The target is the UPF0248 protein H5T49_04415 from Candidatus Hadarchaeia.

Target sequence: MGAREVLNKIKWGGREKLDDVKITIVHRGAPGNRREISGKDIIELGPGFLKVMMPEGETYIPYHRITRIEVCGNLRYEKKSRTPTHRS

Starting antibody Fv, with heavy and light chains each numbered sequentially: VH: EVQLVQSGAEVKKPGASVKVSCKASGYTDNYYTMHWVRQAPGQGLEWIGYILLLSGRTTYARKFQGRVTMTADTSTSTVYMELSSLRSEDTAVYYCARADRFGYLYFDYWGQGTLVTVSS VL: DVQVTQSPSSLSASVGDRVTITCRSSQSVTYNGKISMLSWYLHKPGKAPQLLIYEGSKRASGVPDRFSGSGSGTDFTLTISSLQPEDFATYYCQQSFQNPYTFGQGTKVEIK

Computed backbone of the complex, before any changes:
């Protein structure tokens, strides 16, 4: 089940609130190359994109950039990594 | 289904302000954007801006920046649009229109319209 | 801002006619070359606008299949295959790719 389908299920399931949703995306230049988006800031769940209100304005996020979706801290979606975890 | 009911017609003088309400009923959550669109006599539709209900964030067309304020009362499912420094050119029917954040539709639900007349 | 221009501004037609209205934007309104952020509305005096077409070509719920939309990028078309008495109205396209979400100036479809 992909990220869009998980978000659709949250909307149509009726048991969960978007204010409890946290979406993590790949964001080059951010700490850890990740950025978190609150479900409160979703403008549109489009066919190929999530449209969100960011501090810099309306932003299109392709679904493949979504790495995690959590509801009340509970993991609902996690993208499978294509590369090994960084060694340290 | 959603119904949007707007406040009644207003007559204002130049320089005044007007505040139009739009109340949503039916199945509604706070997970949508409410847009405002106007039509002046003999003119086409003109987009004013929107408010993202859950966060209260707004975006306005540049033409209206500084004169328009949109607010929401999520406890009553009501959105307000206030337009200040009114001029005769602001005479129009003002519509609220809802865009579902999880749909394919942009403005599937519209209010009935509110006539605002600005005359001296 | 994205400018949106409709053609024609008005037309006269008879019941049963095929009607074509075009919409041109000053820049592409198609996300990633695939998803057109353009909608068509029908508007009659004294009534709220009604959504007909979204994403360039998809009919809204309850819209008869005589209405169709096509196009991508900057050029879009609304077609009414067989005009009905209830279709005499003003039609607007709107882009929702980039705020402000501009409307075209409208196309008035008149009887006769």
């Amino acid at each position: 089940m992909g990220a869009r389908e998980v978000l659709n299920k949250i909307k149509w399931g009726g048991r969960e609130k978007l204010d409890d949703v946290k979406i993590t995306i790949v964001h080059r230049g951010a700490p850890g190359n990740r950025r978190e988006i609150s479900g409160k800031d979703i403008i549109e769940l489009g066919p190929g994109f999530l449209k969100v209100m960011m501090p810099e304005g309306e932003t299109y996020i392709p679904y493949h950039r979504i790495t995690r979706i959590e509801v009340c801290g509970n993991l609902r979606y996690e993208k499978k990594s294509r590369t090994p975890t960084h060694r340290s | 289904e959603v119904q949007l009911v707007q406040s009644g017609a207003e007559v204002k003088k130049p320089g005044a302000s007007v505040k139009v309400s739009c109340k949503a009923s039916g199945y509604t959550d706070n997970y949508y954007t409410m847009h405002w669109v106007r039509q002046a006599p003999g003119q086409g539709l003109e987009w004013i801006g929107y408010i993202l209900l859950l966060s209260g964030r707004t975006t306005y067309a540049r033409k209206f920046q500084g004169r328009v304020t949109m607010t929401a009362d999520t406890s009553t499912s009501t959105v307000y649009m206030e337009l200040s420094s009114l001029r005769s050119e602001d005479t129009a029917v003002y519509y609220c229109a809802r865009a579902d954040r999880f749909g394919y539709l942009y403005f599937d639900y519209w209010g009935q319209g509110t006539l605002v007349t600005v005359s001296s | 801002d994205v400018q949106v221009t409709q053609s024609p501004s008005s037309l006269s037609a008879s019941v049963g006619d095929r009607v074509t209205i075009t919409c041109r934007s000053s820049q592409s309104v198609t996300y990633n070359g695939k998803i057109s952020m353009l909608s068509w509305y029908l508007h009659k005096p004294g009534k709220a606008p009604q959504l007909l077409i979204y994403e360039g070509s998809k009919r809204a719920s309850g819209v008869p299949d005589r209405f169709s939309g096509s196009g991508s990028g900057t050029d879009f078309t609304l077609t009414i295959s067989s005009l009905q008495p209830e279709d005499f109205a003003t039609y607007y396209c709107q882009q929702s790719f980039q705020n402000p979400y501009t409307f075209g100036q409208g196309t008035k479809v008149e009887i006769k």

All structures and outcomes described here are computed, so they are plausible expectations that no measurement has confirmed.

## Heavy Asp100Glu

The starting design serves as the first reference. Its heavy Asp100, in CDR-H3, has no lasting contact with the target, and Asp100Glu lengthens the side chain while keeping its charge. The mutant comes out level in the prediction. Glutamate finds no steady partner either, which probably explains the indifference, and aspartate stays.

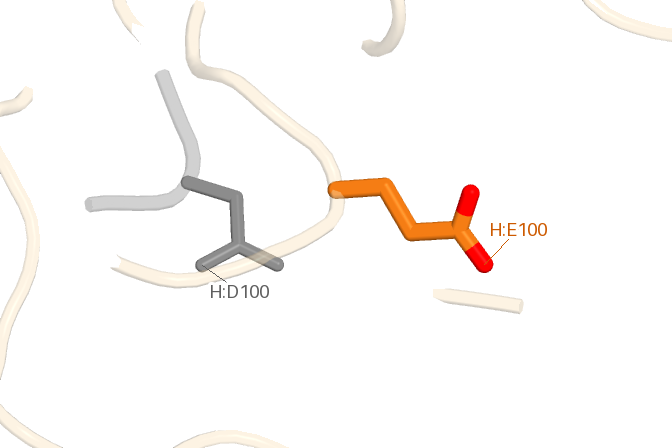
Heavy Asp100Glu, with the old binder laid onto the new pose, the old side chain gray and the new one orange; target residues, blue in other close-ups, are too distant to be drawn. Each close-up shows one of several predicted models, with close polar atoms joined by dashes; the text follows the consensus of the predictions, so the two can differ.

## Light Asn99Tyr

Light Asn99, in CDR-L3, rests against target Glu58 and forms a hydrogen bond with it. With the replacement Asn99Tyr, the antibody is far less likely to bind, by the model. No reliable bound arrangement emerges, so new contacts cannot be assigned. A phenol ring may simply be too large for a site that accommodates a short amide.

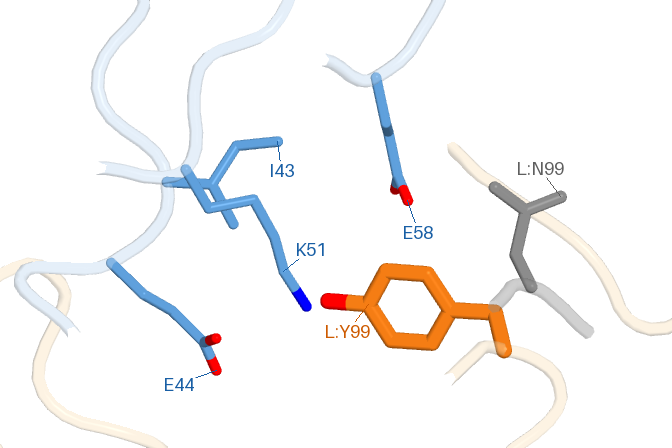
Light Asn99Tyr with target Ile43, Glu44, Lys51 and Glu58.

## Heavy Arg101Lys

Arg101Lys exchanges one positive side chain for another at a heavy CDR-H3 position that has no steady target contact in the reference. The prediction is essentially unchanged, and arginine is retained. Lysine makes a backbone hydrogen bond to target Lys11, while light Met37 loses contact with target Tyr60 and light Glu55 with target Pro47. The gain and the losses may cancel.

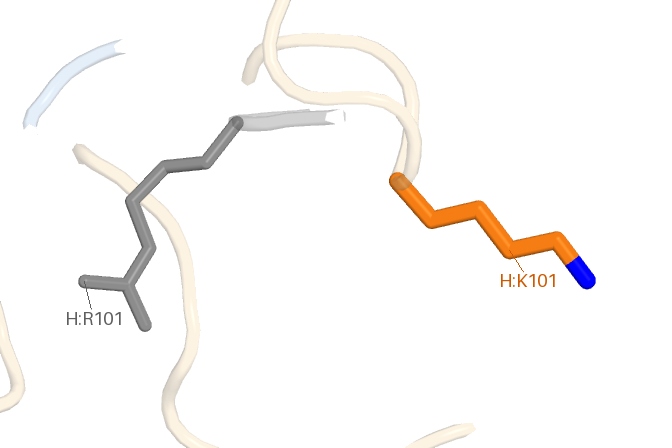
Heavy Arg101Lys, with the old binder laid onto the new pose and no target residue near enough to draw.

## Heavy Leu52Ile

In CDR-H2, heavy Leu52 lies against target Asp41, and Leu52Ile moves its branch point closer to the backbone. Mutant and reference are about equally likely to bind, by the model, so leucine stays.

Isoleucine only grazes target Lys40 through Ile43 and Met53. Elsewhere, heavy Tyr104 meets target Pro47 as light Glu55 leaves it, and heavy Leu105 gains a backbone hydrogen bond to target Glu44. The contacts seem to be redistributed without net benefit.

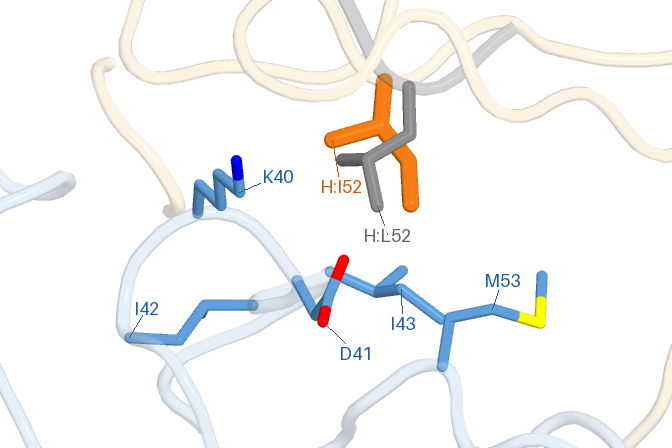
Heavy Leu52Ile with target Lys40, Asp41, Ile42, Ile43 and Met53.

## Light Phe97Ser

Light Phe97, in CDR-L3, engages target Tyr60 through both packing and a backbone hydrogen bond. Phe97Ser trades its ring for a small hydroxyl-bearing group. This mutant falls far behind in the prediction and cannot be placed on the target with confidence. Serine has the same backbone groups, so the likely loss is the ring's nonpolar surface, which may also hold the loop in position.

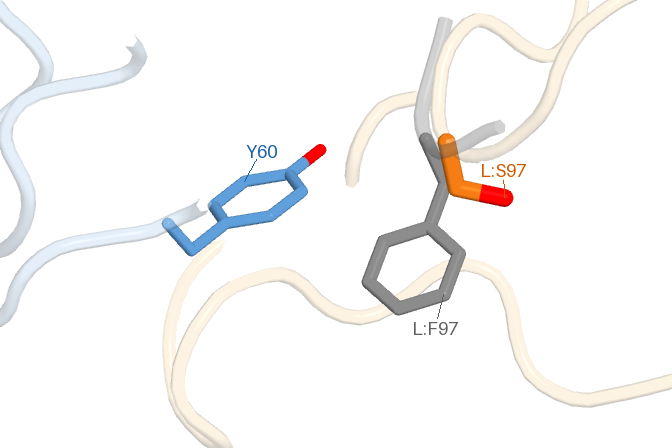
Light Phe97Ser beside target Tyr60, with the mutant laid onto the reference pose.

## Heavy Tyr50Trp

Tyr50Trp enlarges a heavy CDR-H2 residue that touches target Met53 and Glu58 and hydrogen-bonds to the latter. The model makes the mutant less likely to bind, and tyrosine remains.

Tryptophan nevertheless keeps these interactions and reaches target Ile43 as well. Heavy Arg101 gains contact with target Lys11, while light Met37 parts from target Tyr60. The contacts do not readily explain the setback, a reminder that touching more of a target need not mean fitting it better.

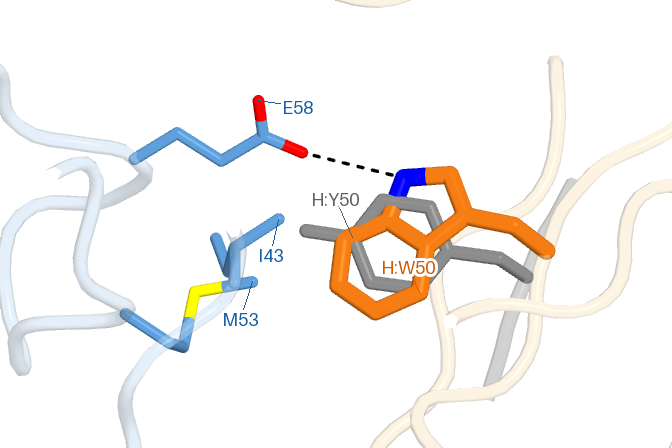
Heavy Tyr50Trp with target Ile43, Met53 and Glu58.

## Light Tyr31Asp

Light Tyr31, in CDR-L1, sits against two aromatic target residues, Phe49 and Tyr60. Tyr31Asp substitutes a short acid. The mutant comes out far behind in the prediction, with no dependable pose. A carboxylate is costly to remove from water and probably makes a poor partner for these rings.

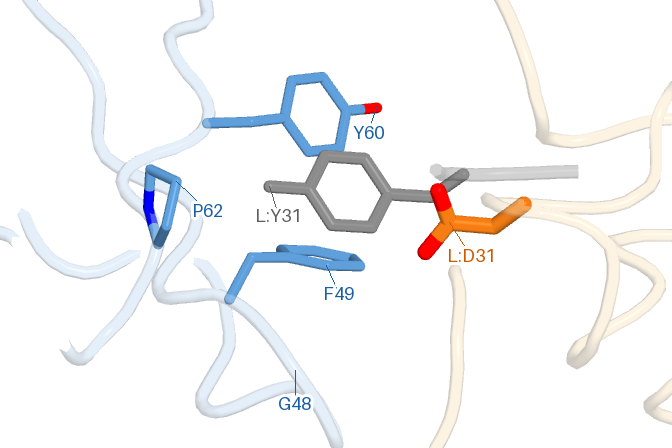
Light Tyr31Asp with target Gly48, Phe49, Tyr60 and Pro62.

## Light Tyr31Thr

Tyr31Thr puts a small, uncharged residue in place of the same light-chain ring against target Phe49 and Tyr60. By the model, binding is again much less likely, and the placement is uncertain. Since a neutral replacement also fares badly, charge alone is unlikely to explain the aspartate result. Both mutants lack the broad aromatic surface that this patch appears to need.

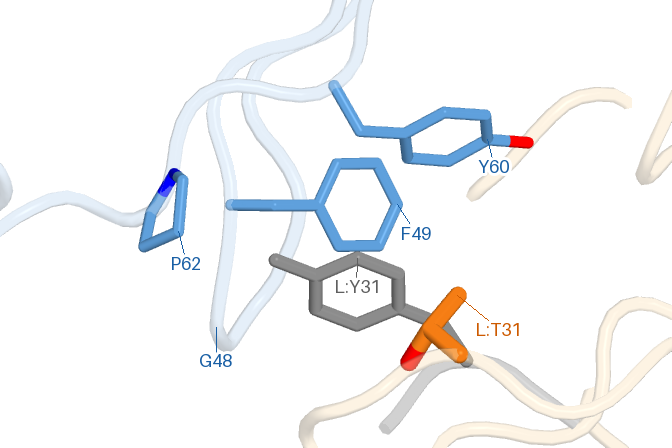
Light Tyr31Thr with target Gly48, Phe49, Tyr60 and Pro62.

## Heavy Tyr104Pro

Heavy Tyr104 belongs to CDR-H3 and holds no consistent contact with the target. Tyr104Pro introduces a residue whose ring closes onto the backbone. The mutant comes out ahead in the prediction and becomes the reference.

Proline itself only brushes target Glu44 and Leu45. Neighboring heavy Leu105 gains a backbone hydrogen bond to Glu44, and heavy Leu52 reaches target Met53. That hydrogen bond also appears with Leu52Ile, without benefit, so it is probably not the whole explanation. Proline restricts backbone rotation and may favor a loop shape that suits this target strand.

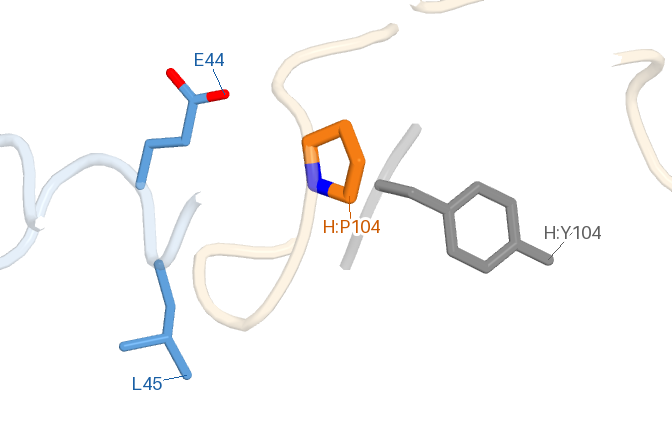
Heavy Tyr104Pro with target Glu44 and Leu45.

## Heavy Pro104Trp

Pro104Trp replaces the heavy-chain proline, in glancing contact with target Glu44 and Leu45, with a large aromatic residue. The prediction puts the mutant behind, so proline is carried forward. Tryptophan leans on target Pro47, but heavy Tyr50 loses target Ile43 and heavy Leu52 loses target Met53. With both tyrosine and tryptophan trailing proline, loop geometry seems to matter more here than side-chain area.

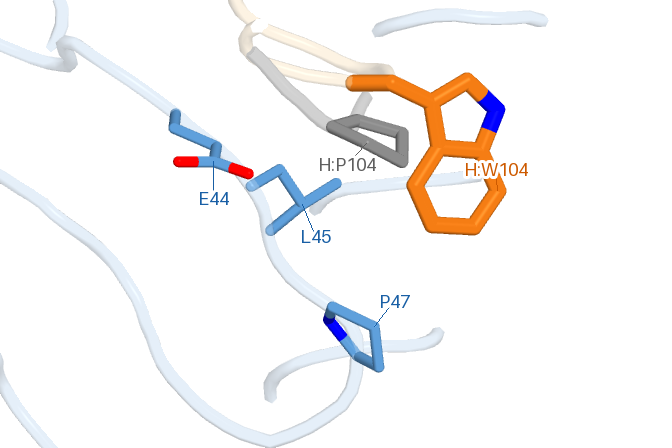
Heavy Pro104Trp with target Glu44, Leu45 and Pro47.

## Heavy Phe102Ile

Heavy Phe102, in CDR-H3, contacts target Lys11 and Leu18. Phe102Ile keeps the position nonpolar but removes the ring. The prediction scarcely moves, and phenylalanine is kept. Isoleucine touches the same residues, although heavy Leu52 slips away from target Met53. Hydrophobic bulk appears sufficient at this site, whether aromatic or aliphatic.

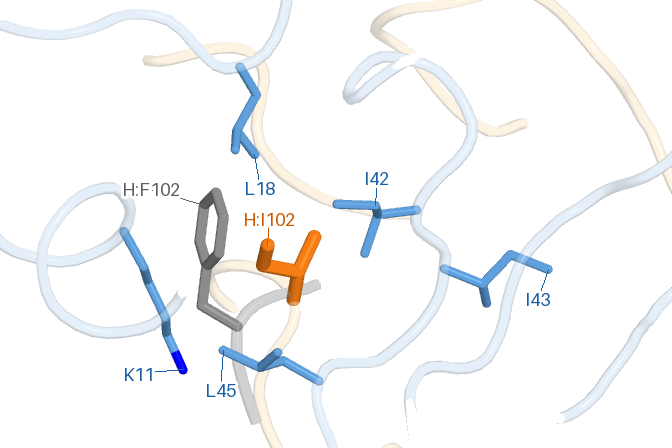
Heavy Phe102Ile with target Lys11, Leu18, Ile42, Ile43 and Leu45.

## Light Tyr101Trp

Light Tyr101, in CDR-L3, forms hydrogen bonds with both target Lys51 and Glu58. Tyr101Trp exchanges its phenol for an indole. The mutant is far less likely to bind, by the model, and has no well-defined position on the target. A hydroxyl can accept a hydrogen bond from lysine while donating one to glutamate. The bulkier indole, whose NH only donates, presumably cannot serve both.

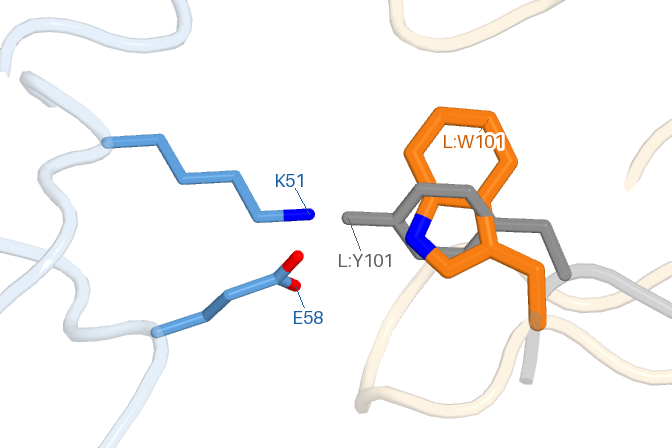
Light Tyr101Trp with target Lys51 and Glu58.

## Light Tyr101Phe

Tyr101Phe removes only the hydroxyl through which this light-chain residue links target Lys51 and Glu58. In the prediction the mutant drops far behind, and its pose is unresolved. Added bulk cannot be the cause this time. Together, the two replacements point to the hydroxyl as the essential feature, and tyrosine stays.

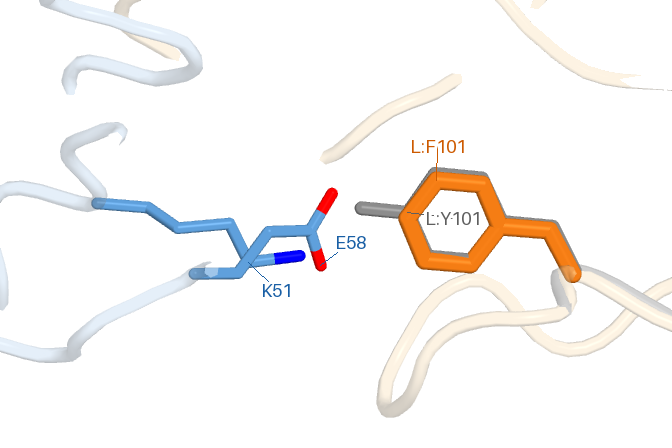
Light Tyr101Phe with target Lys51 and Glu58, the mutant laid onto the reference pose.

## Heavy Arg101Trp

In the reference containing heavy Pro104, heavy Arg101 engages the target. It hydrogen-bonds to the backbone of Lys40, lies along Ile43 and pairs its own backbone with that of Leu45. Arg101Trp leaves the antibody far less likely to bind, by the model, with no trustworthy pose. A wide, rigid indole may not fit where the slender, flexible arginine does.

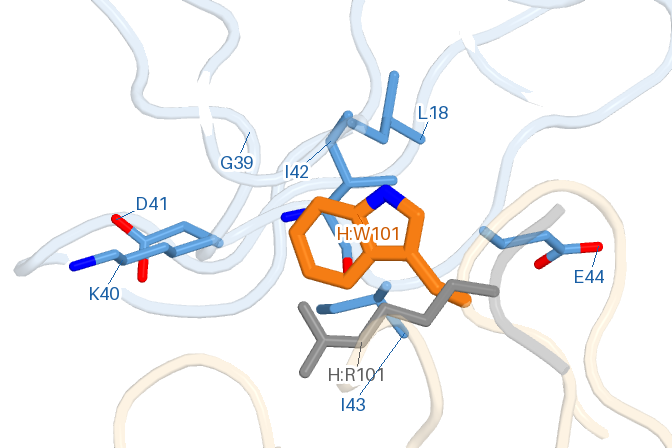
Heavy Arg101Trp, laid onto the reference pose, with target Leu18 and Gly39 through Glu44.

## Light Phe97Tyr

Phe97Tyr adds a hydroxyl to the light CDR-L3 ring that rests on target Tyr60. The mutant ties approximately with the reference in the prediction and is not carried forward. Both the packing and the backbone hydrogen bond to Tyr60 survive. Set beside the serine result, this suggests that the ring matters and the extra hydroxyl is incidental.

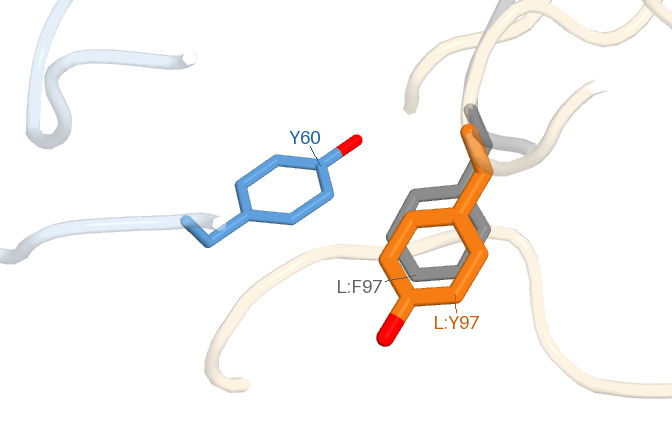
Light Phe97Tyr beside target Tyr60.

## Light Asn99Ser

Asn99Ser shortens the light CDR-L3 residue that touches and hydrogen-bonds to target Glu58. By the model, the mutant is more likely to bind, and it takes over as the reference.

Serine bonds to Glu58 through both its side chain and its backbone. Light Phe97 adds a backbone hydrogen bond to target Lys51, while heavy Tyr50 gives up packing against target Ile43 and Glu58. A small polar residue probably lets CDR-L3 settle closer to the target, which would also account for the poor showing of tyrosine here.

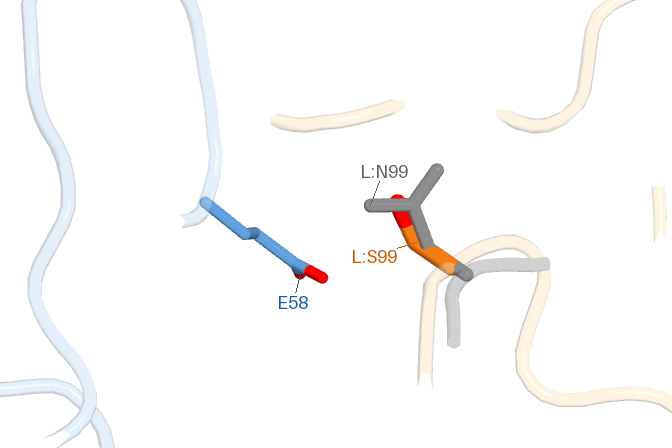
Light Asn99Ser beside target Glu58.

## Heavy Arg101Ile

Heavy Arg101 now hydrogen-bonds to the target backbone at Lys40 and Ile42, touches Ile43 and keeps its backbone pairing with Leu45. Arg101Ile substitutes a compact, branched hydrocarbon. The mutant moves ahead in the prediction and is adopted as the reference.

Isoleucine forfeits the side-chain hydrogen bonds but preserves the backbone pairing, and it nestles among target Leu18, Ile42 and Ile43. Heavy Leu52 shifts from target Ile43 to Ile42, and heavy Leu54 gains target Leu18. This patch seems to reward nonpolar surface of moderate size. Lysine, tried in the starting design, retains the charge and offers no advantage, while tryptophan is probably too large.

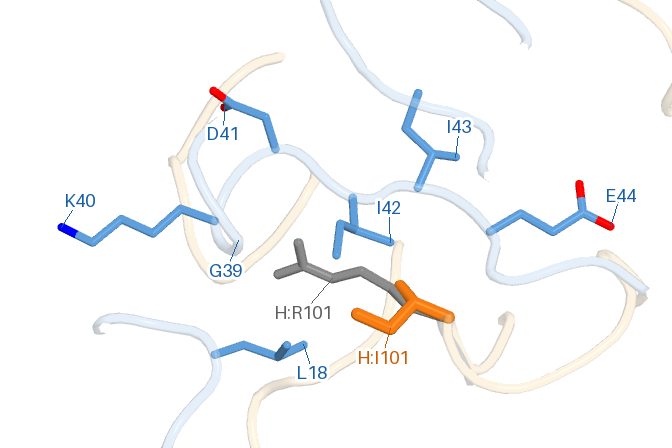
Heavy Arg101Ile with target Leu18 and Gly39 through Glu44.

## Heavy Thr33Ser

Heavy Thr33, in CDR-H1, makes only marginal contact with target Ile43, and Thr33Ser removes its methyl group. The prediction shows no appreciable difference, so threonine remains. Serine has no persistent target contact, while heavy Leu52 regains Ile43. The methyl group apparently contributes little.

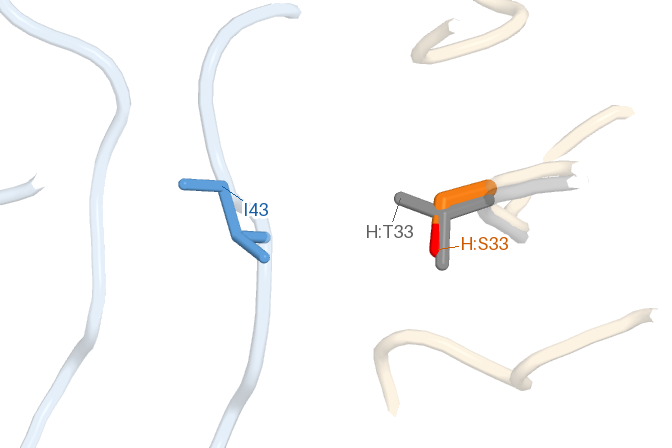
Heavy Thr33Ser beside target Ile43.

## The resulting design

The best design of the series carries heavy Tyr104Pro, light Asn99Ser and heavy Arg101Ile. It comes out far ahead of the start in the prediction, and its interface is modelled with confidence.

Its sequence: VH: EVQLVQSGAEVKKPGASVKVSCKASGYTDNYYTMHWVRQAPGQGLEWIGYILLLSGRTTYARKFQGRVTMTADTSTSTVYMELSSLRSEDTAVYYCARADIFGPLYFDYWGQGTLVTVSS VL: DVQVTQSPSSLSASVGDRVTITCRSSQSVTYNGKISMLSWYLHKPGKAPQLLIYEGSKRASGVPDRFSGSGSGTDFTLTISSLQPEDFATYYCQQSFQSPYTFGQGTKVEIK

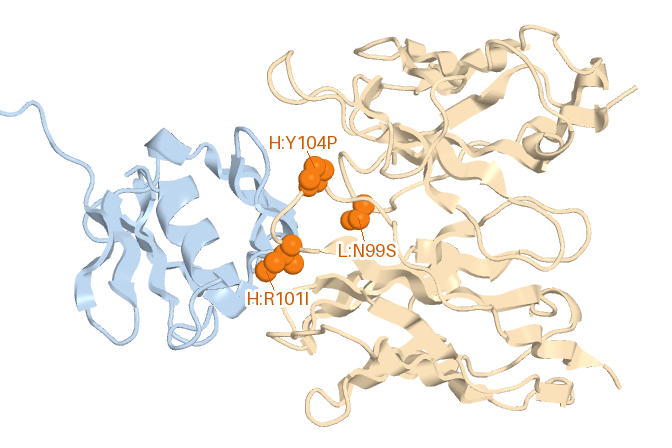
The whole final complex, with the target pale blue, the antibody pale orange and the side chains that differ from the start as orange spheres.

## What the target asks of a binder

On the light chain, the predictions favor aromatic rings against target Phe49 and Tyr60, with tyrosine at position 31 and phenylalanine or tyrosine at 97. The charged target pair Lys51 and Glu58 is best served by the hydroxyl of light Tyr101, together with a small hydrogen-bonding residue, serine, at light 99.

On the heavy chain, they favor a CDR-H3 that bonds to the target strand at Glu44 and Leu45 through its backbone. Proline is preferred at heavy 104, and isoleucine at heavy 101 against target Leu18, Ile42 and Ile43. Heavy 102 accepts phenylalanine or isoleucine, while heavy 50 does better with tyrosine than tryptophan. The conservative replacements at heavy 33, 52 and 100 make little predicted difference, although heavy Asp100 forms a salt bridge with target Lys11 in the final design and is untested in that setting.

By the model, the changes to avoid are small polar residues at light 31 or 97, loss of the hydroxyl at light 101, a bulky ring at light 99, and tryptophan at heavy 50, 101 or 104. Every favorable replacement makes a side chain smaller, which suggests that once its aromatic and charged groups have partners, this target rewards close fit more than added bulk.